# Nanobody designs against a YlxR domain-containing protein from Nocardioidaceae

Target: MVVRTCVGCRQRAEATSLVRVVAEQGTQQWVAVPDPRRSLPGRGAHLHPEARCLDLAVRRKALGRALRVEGPLDLGRLTAWIAGQAGSTGSSTSQNSTNQHR

Starting nanobody, numbered sequentially along the chain: QVQLQESGGGLVQPGGSLRLSCAASGRTEDILIMGWFRQAPGKGREFVASIFWRVGIADYTDSVKGRFTISRDNAKNTMYLQMNNLKPEDTATYYCARIDSGSTLRRASDVDHWGQGTQVTVSS

All structures and binding effects here are computed, not measured.

## Valine 55 to glutamate

The reference, meaning the best design so far, is initially the starting nanobody. Its Val55, in CDR2, rests against target Val58. What's the predicted verdict on glutamate here?

Very unfavourable, with much weaker predicted binding. No reliable pose emerges. A charge probably suits this hydrophobic contact poorly, especially near the target's acidic Asp55.

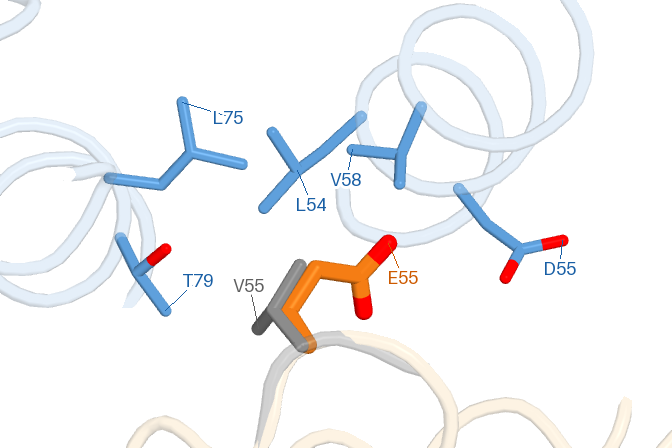
Valine 55 (gray) to glutamate (orange), laid onto the reference pose, with target Leu54, Asp55, Val58, Leu75 and Thr79 (blue). These views use one predicted model apiece and draw its polar contacts as dashes; the text follows the consensus of the predictions, so the two can differ.

## Phenylalanine 52 to leucine, glycine 102 to alanine

Phe52 in CDR2 lies against target Ala51, Leu54, Thr79 and Ala83, while Gly102 in CDR3 grazes Ala51 and Arg52. What is the expected outcome of both changes?

Probably greatly diminished binding. The complex cannot be modelled with confidence. Leucine may underfill the ring's space, or alanine may crowd the loop.

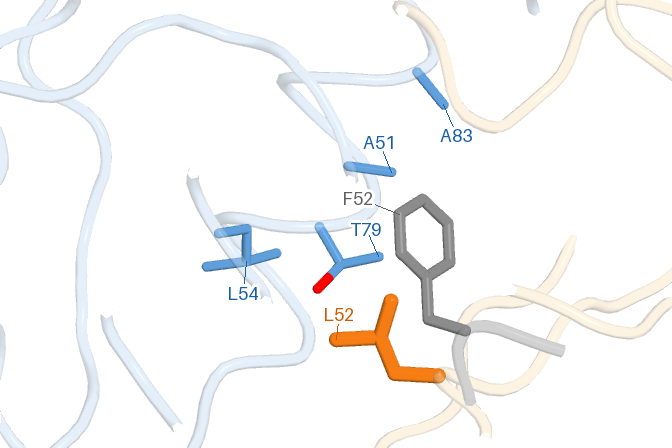
Phenylalanine 52 to leucine, with target Ala51, Leu54, Thr79 and Ala83.

## Leucine 32 to tyrosine, phenylalanine 52 to tyrosine

Leu32 in CDR1 contacts target Ala51, Arg52 and Asp55, and Phe52 shares Ala51. If built, would a design with both tyrosines be expected to beat the reference?

Probably not; it would fall short. In a different pose, Tyr32 keeps only Asp55, and Tyr52 moves onto Ala51, Arg52 and Asp55. Its hydroxyl may suit the original, largely nonpolar patch poorly, though either change could be responsible.

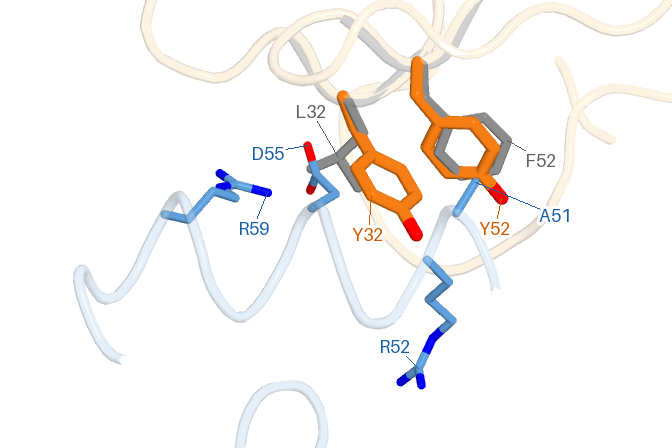
Both tyrosine changes, with the old binder laid onto the new pose, beside target Ala51, Arg52, Asp55 and Arg59.

## Serine 103 to tyrosine

Ser103 in CDR3 sits against target Glu50. Is the tyrosine design predicted to bind worse?

Yes, worse. The pose shifts, and Tyr103 still reaches only Glu50. The ring seems to add bulk without finding another partner.

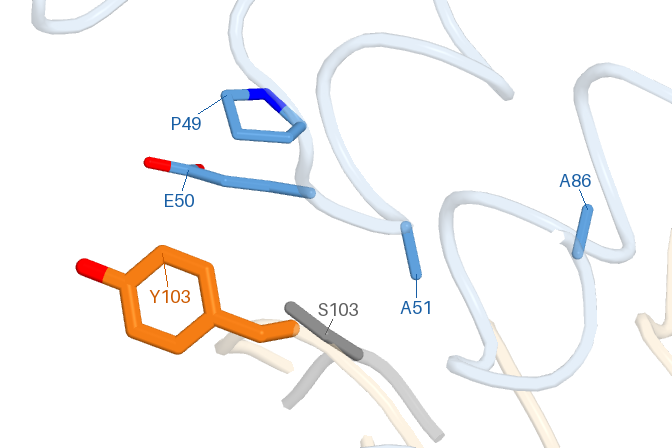
Serine 103 to tyrosine, with target Pro49, Glu50, Ala51 and Ala86.

## Phenylalanine 52 to alanine

The nanobody's Phe52 spans two target helices, with Ala51 and Leu54 on one and Thr79 and Ala83 on the other. What's the predicted verdict on alanine?

Strongly unfavourable, with much weaker modelled binding. No dependable pose is found. This lone change suggests that the ring is an anchor whose space a methyl group cannot fill.

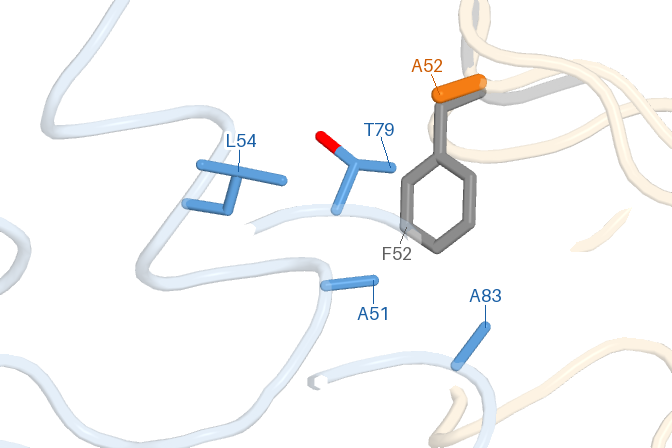
Phenylalanine 52 to alanine, laid onto the reference pose, with target Ala51, Leu54, Thr79 and Ala83.

## Valine 55 to phenylalanine, aspartate 59 to tryptophan

In CDR2, Val55 touches target Val58 and Asp59 just brushes target Ala83. What outcome is expected from two aromatic replacements?

Probably diminished binding. Phe55 reaches Val58 and Leu75, and Trp59 settles on Ala83, but the pose shifts and nanobody Arg54 loses Val58. The added bulk may displace a loop that already fits.

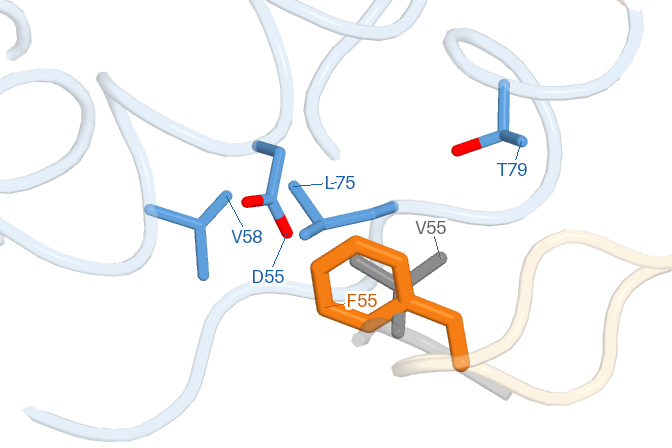
Valine 55 to phenylalanine, with target Asp55, Val58, Leu75 and Thr79.

## Arginine 54 to glycine, serine 103 to aspartate

Arg54 in CDR2 lies along target Asp55, Val58 and Arg59, forming a salt bridge with Asp55 despite the like charge of Arg59. Ser103 touches target Glu50. Would this design, once made, be expected to outdo the reference?

Probably not; it would fall far short. Its placement is uncertain. Glycine removes both packing and salt bridge, while aspartate may repel Glu50, and either could explain the result.

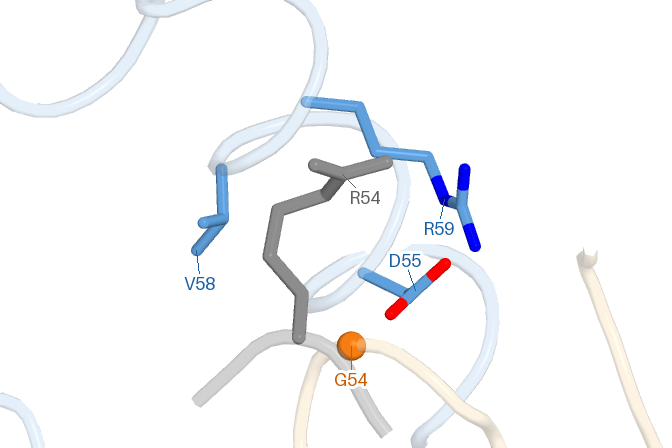
Arginine 54 to glycine, with target Asp55, Val58 and Arg59.

## Arginine 107 to lysine

Arg107 in CDR3 has no lasting contact with the target. Is the lysine design expected to bind worse?

No, about equally, so the reference stays. The pose shifts and Lys107 skims target Gln95. Keeping the charge at a peripheral position apparently matters little to the interface.

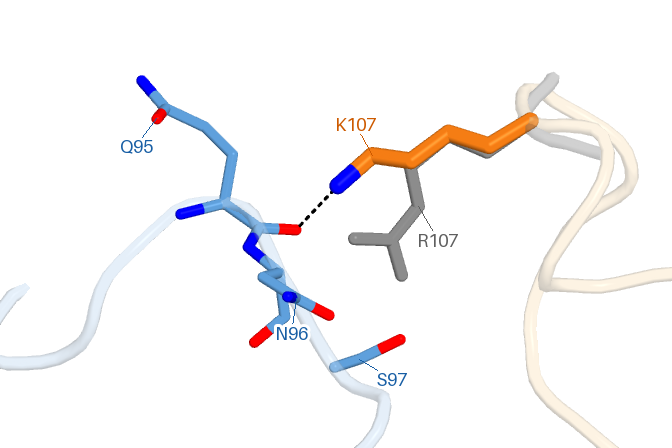
Arginine 107 to lysine, with the old binder laid onto the new pose, near target Gln95, Asn96 and Ser97.

## Arginine 54 to lysine

The nanobody's Arg54 pairs with target Asp55 and leans on Val58 and Arg59. What's the predicted verdict on lysine here?

Very unfavourable, with much weaker computed binding. No convincing pose results, so positive charge alone seems insufficient. Lysine lacks arginine's broad, flat end, which may matter for packing and hydrogen bonding.

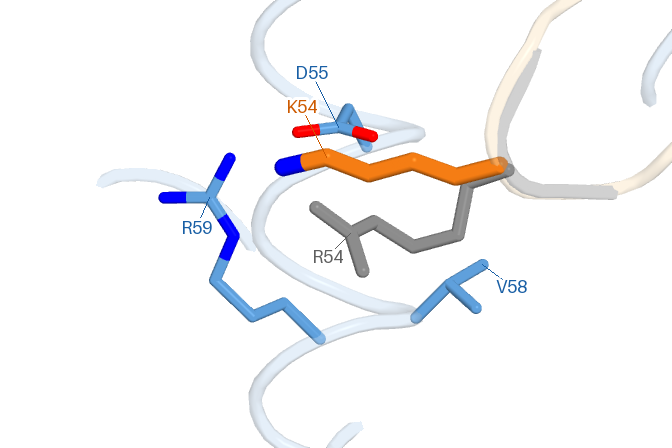
Arginine 54 to lysine, laid onto the reference pose, with target Asp55, Val58 and Arg59.

## Aspartate 59 to lysine

The nanobody's Asp59 makes only glancing contact with target Ala83. What is the expected outcome of reversing its charge?

Probably diminished binding. Lys59 lies more firmly against Ala83 in a shifted pose. Alanine offers no charge to pair with, but the contacts do not explain the loss.

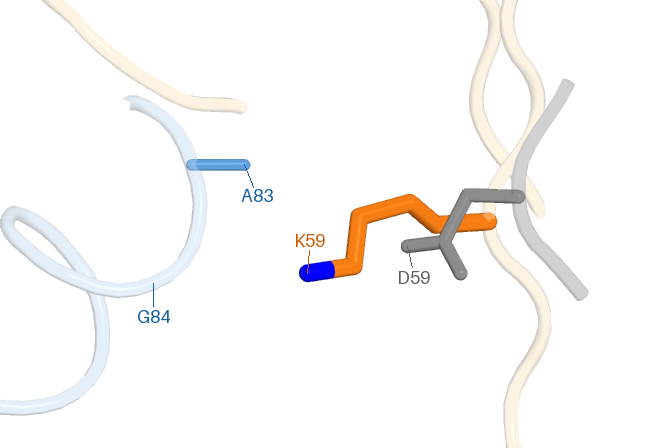
Aspartate 59 to lysine, with target Ala83 and Gly84.

## Isoleucine 57 to leucine, serine 103 to histidine

Ile57 in CDR2 covers target Gly76 and Thr79, and Ser103 meets Glu50. If built, would this design be expected to beat the reference?

Probably not; it would fall short. Leu57 trades Gly76 for Ala80, while His103 keeps Glu50 and makes a backbone-to-backbone hydrogen bond with Ala51. The pose shifts and nanobody Val55 leaves target Val58, a loss that may outweigh the new bond.

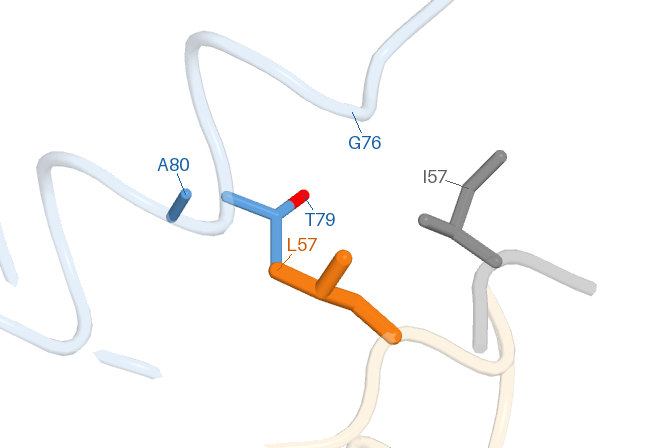
Isoleucine 57 to leucine, with target Gly76, Thr79 and Ala80.

## Phenylalanine 52 to leucine, alanine 108 to lysine

Phe52 contacts target Ala51, Leu54, Thr79 and Ala83, whereas Ala108 in CDR3 has no regular partner. Is this design predicted to bind worse?

Yes, much worse. No trustworthy pose appears. Both Leu52 designs fare this way, as does Ala52, which points toward loss of the ring, although leucine is never tested alone.

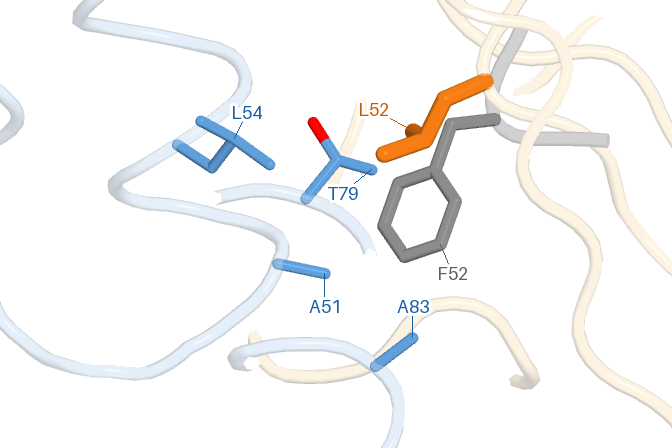
Phenylalanine 52 to leucine, beside target Ala51, Leu54, Thr79 and Ala83.

## Leucine 32 to phenylalanine, glycine 102 to leucine

Leu32 rests on target Ala51, Arg52 and Asp55, and Gly102 lightly touches the first two. What's the predicted verdict on enlarging both?

Unfavourable, with weaker predicted binding. The nanobody docks differently, with Phe32 on Asp55 and Leu56. Leu102 contacts Leu56 and Arg59, and its backbone bonds to Arg52. Together, the larger side chains may not fit the original arrangement.

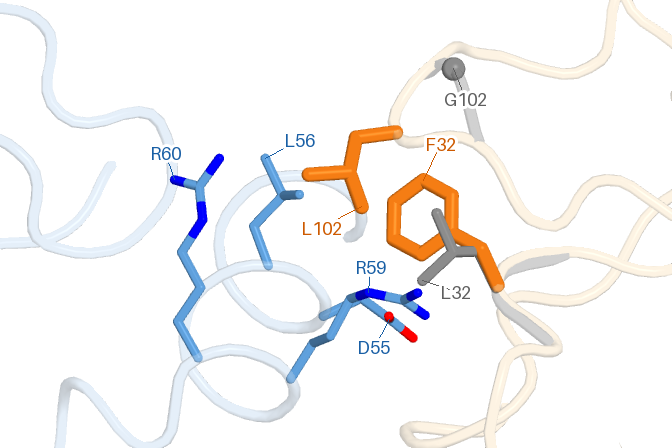
The changes to Phe32 and Leu102, with the old binder laid onto the new pose, beside target Asp55, Leu56, Arg59 and Arg60.

## Serine 103 to asparagine

The nanobody's Ser103 contacts only target Glu50. What outcome is expected from asparagine?

Improved binding is predicted, and this design becomes the reference. Asn103 keeps Glu50 and hydrogen-bonds to the backbone of target Pro49 and Ala51. The pose shifts, parting nanobody Ile33 from Ala51 and Phe52 from Leu54. The compact amide likely compensates by reaching backbone groups that serine does not.

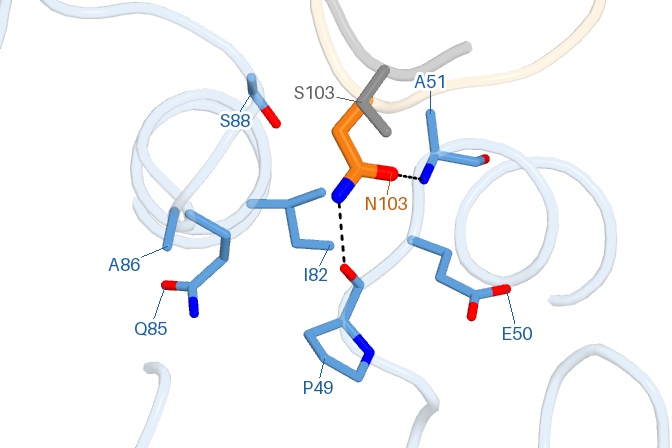
Serine 103 to asparagine, with target Pro49, Glu50, Ala51, Ile82, Gln85, Ala86 and Ser88.

## Arginine 54 to tyrosine, isoleucine 57 to leucine

Arg54 contacts target Asp55, Val58 and Arg59, with its salt bridge to Asp55, and Ile57 covers Gly76 and Thr79. If made, would this design be expected to outdo the new Asn103 reference?

Probably not; it would fall far short. Tyr54 keeps the same neighbours, replacing the salt bridge with a bond from its backbone to Asp55. Leu57 trades Gly76 for Ala51, and in the shifted pose Asn103 loses its bond to Ala51. That disturbance may contribute, but neither change is isolated.

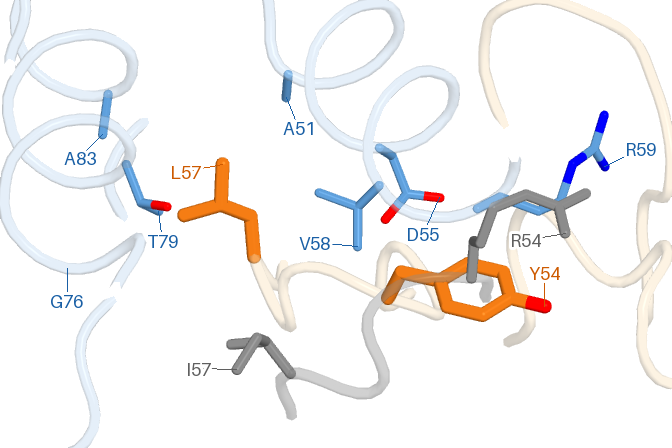
The changes to Tyr54 and Leu57, with target Ala51, Asp55, Val58, Arg59, Gly76, Thr79 and Ala83.

## Leucine 32 to phenylalanine, serine 109 to glycine

Leu32 lies on target Ala51, Arg52 and Asp55, while Ser109 in CDR3 makes no consistent contact. Is this design expected to bind worse?

Yes, much worse. In a different pose, Phe32 sits on Asp55, Leu56 and Arg59, and Gly109 still has no steady partner. The ring may fit poorly in this setting, or glycine may loosen CDR3.

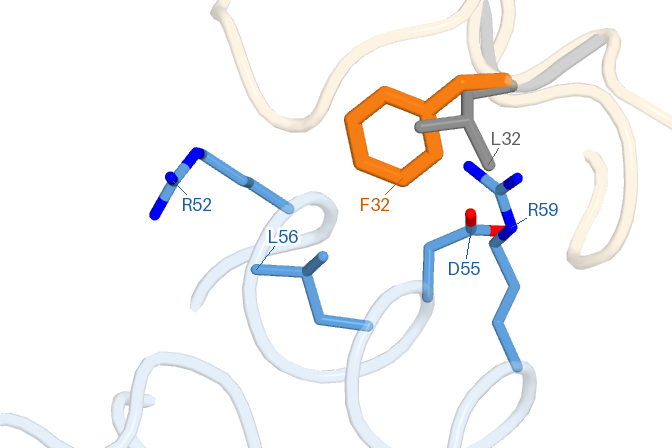
Leucine 32 to phenylalanine, with the old binder laid onto the new pose, beside target Arg52, Asp55, Leu56 and Arg59.

## Leucine 32 to asparagine

Leu32 presents a nonpolar surface to target Ala51, Arg52 and Asp55. What's the predicted verdict on a polar residue of similar size?

Strongly unfavourable, with much weaker modelled binding. The nanobody adopts another pose, where Asn32 hydrogen-bonds to target Arg59 and loses the original packing. This position appears to need hydrophobic contact.

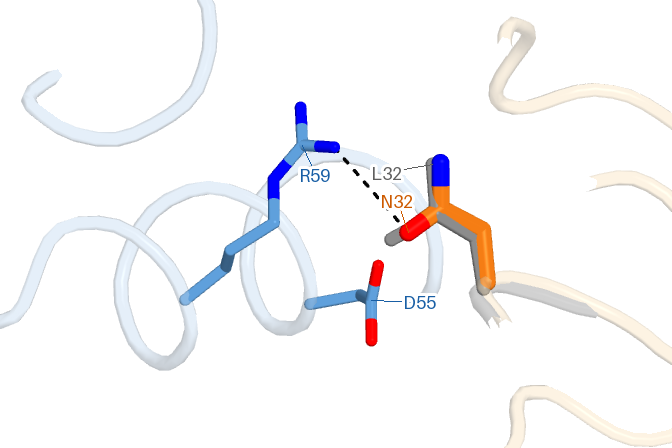
Leucine 32 to asparagine, with the old binder laid onto the new pose, beside target Asp55 and Arg59.

## Leucine 32 to phenylalanine, arginine 54 to tyrosine

Leu32 and Arg54 meet the same target helix, the first at Ala51, Arg52 and Asp55, the second at Asp55, Val58 and Arg59. What is the expected outcome of combining these changes?

Greatly improved binding is predicted, and this design becomes the reference, retaining Asn103. Both rings keep their predecessors' neighbours. The salt bridge goes, but the backbones of nanobody Trp53 and Tyr54 bond to target Asp55, and that of Asp30 to Arg52. In the shifted pose, Val55 gains target Leu54, while Phe52 loses Ala83 and Ile57 loses Gly76.

The rings may seat the loops together, while tyrosine also removes the like charge beside Arg59. Each change appears in poorer designs with other partners and neither is tested alone, so the credit belongs to the pair.

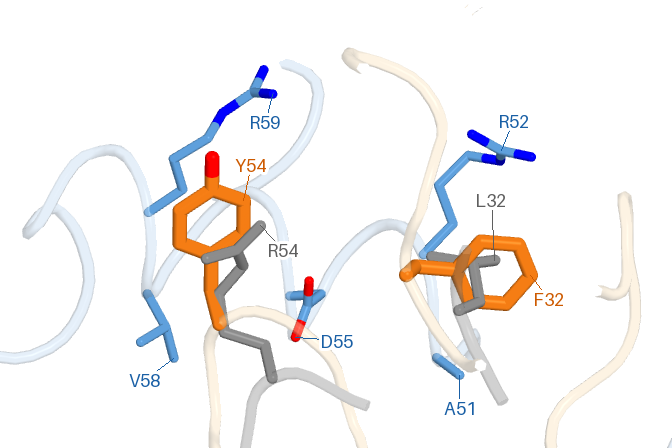
The changes to Phe32 and Tyr54, with target Ala51, Arg52, Asp55, Val58 and Arg59.

## Glutamate 29 to aspartate

In the new reference, Glu29 in CDR1 hydrogen-bonds through its backbone to target Arg59. If built, would the aspartate design be expected to bind better?

Probably not; they're predicted to be about even, and the reference stays. The bond survives a shift in pose, presumably because it does not depend on side-chain length.

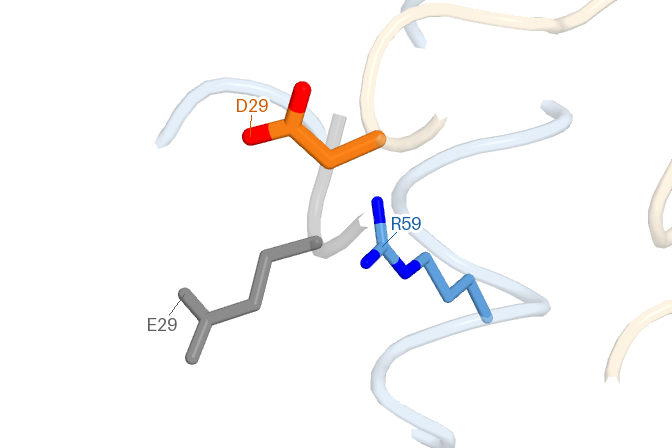
Glutamate 29 to aspartate, with target Arg59.

## What this target wants from a binder

The best design combines leucine 32 to phenylalanine, arginine 54 to tyrosine and serine 103 to asparagine. It has a confidently modelled interface and is predicted to bind far better than the start.

Final sequence: QVQLQESGGGLVQPGGSLRLSCAASGRTEDIFIMGWFRQAPGKGREFVASIFWYVGIADYTDSVKGRFTISRDNAKNTMYLQMNNLKPEDTATYYCARIDSGNTLRRASDVDHWGQGTQVTVSS

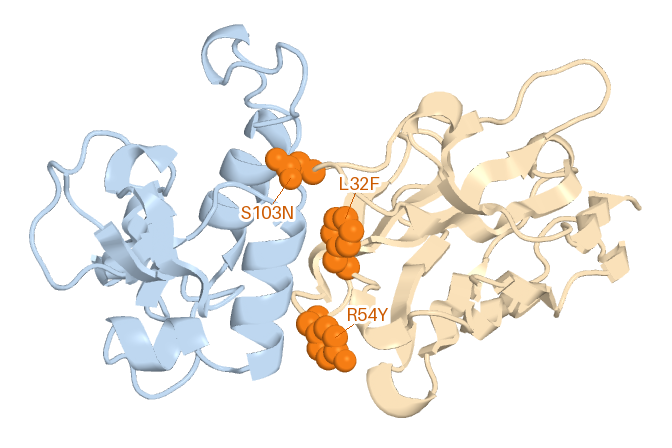
The final complex, with the target pale blue, the nanobody pale orange and the changed side chains as orange spheres.

The predictions favor nonpolar and aromatic packing across two target helices. Nanobody Phe52 bridges Ala51 and Thr79, while Phe32 and Tyr54, as a pair, cover the helical face from Ala51 to Arg59. Compact, branched Val55 lies on target Leu54, Val58 and Leu75, and Ile57 on Leu75 and Thr79.

They also favor hydrogen bonds involving backbone. The main chain of nanobody Trp53, Tyr54 and Val55 engages target Asp55, that of Asp30 and Asp100 engages Arg52, and that of Glu29 engages Arg59. Asp30 adds a salt bridge to Arg52. Position 103 suits a small, neutral amide, which in the final model bonds to the backbone of target Pro49, Ala51 and Ile82.

The predictions argue against shrinking Phe52, or placing asparagine at 32, lysine at 54 or 59, glutamate at 55 or tyrosine at 103. Leucine at 57 and larger residues at 102 are also suspect, though seen only alongside other changes.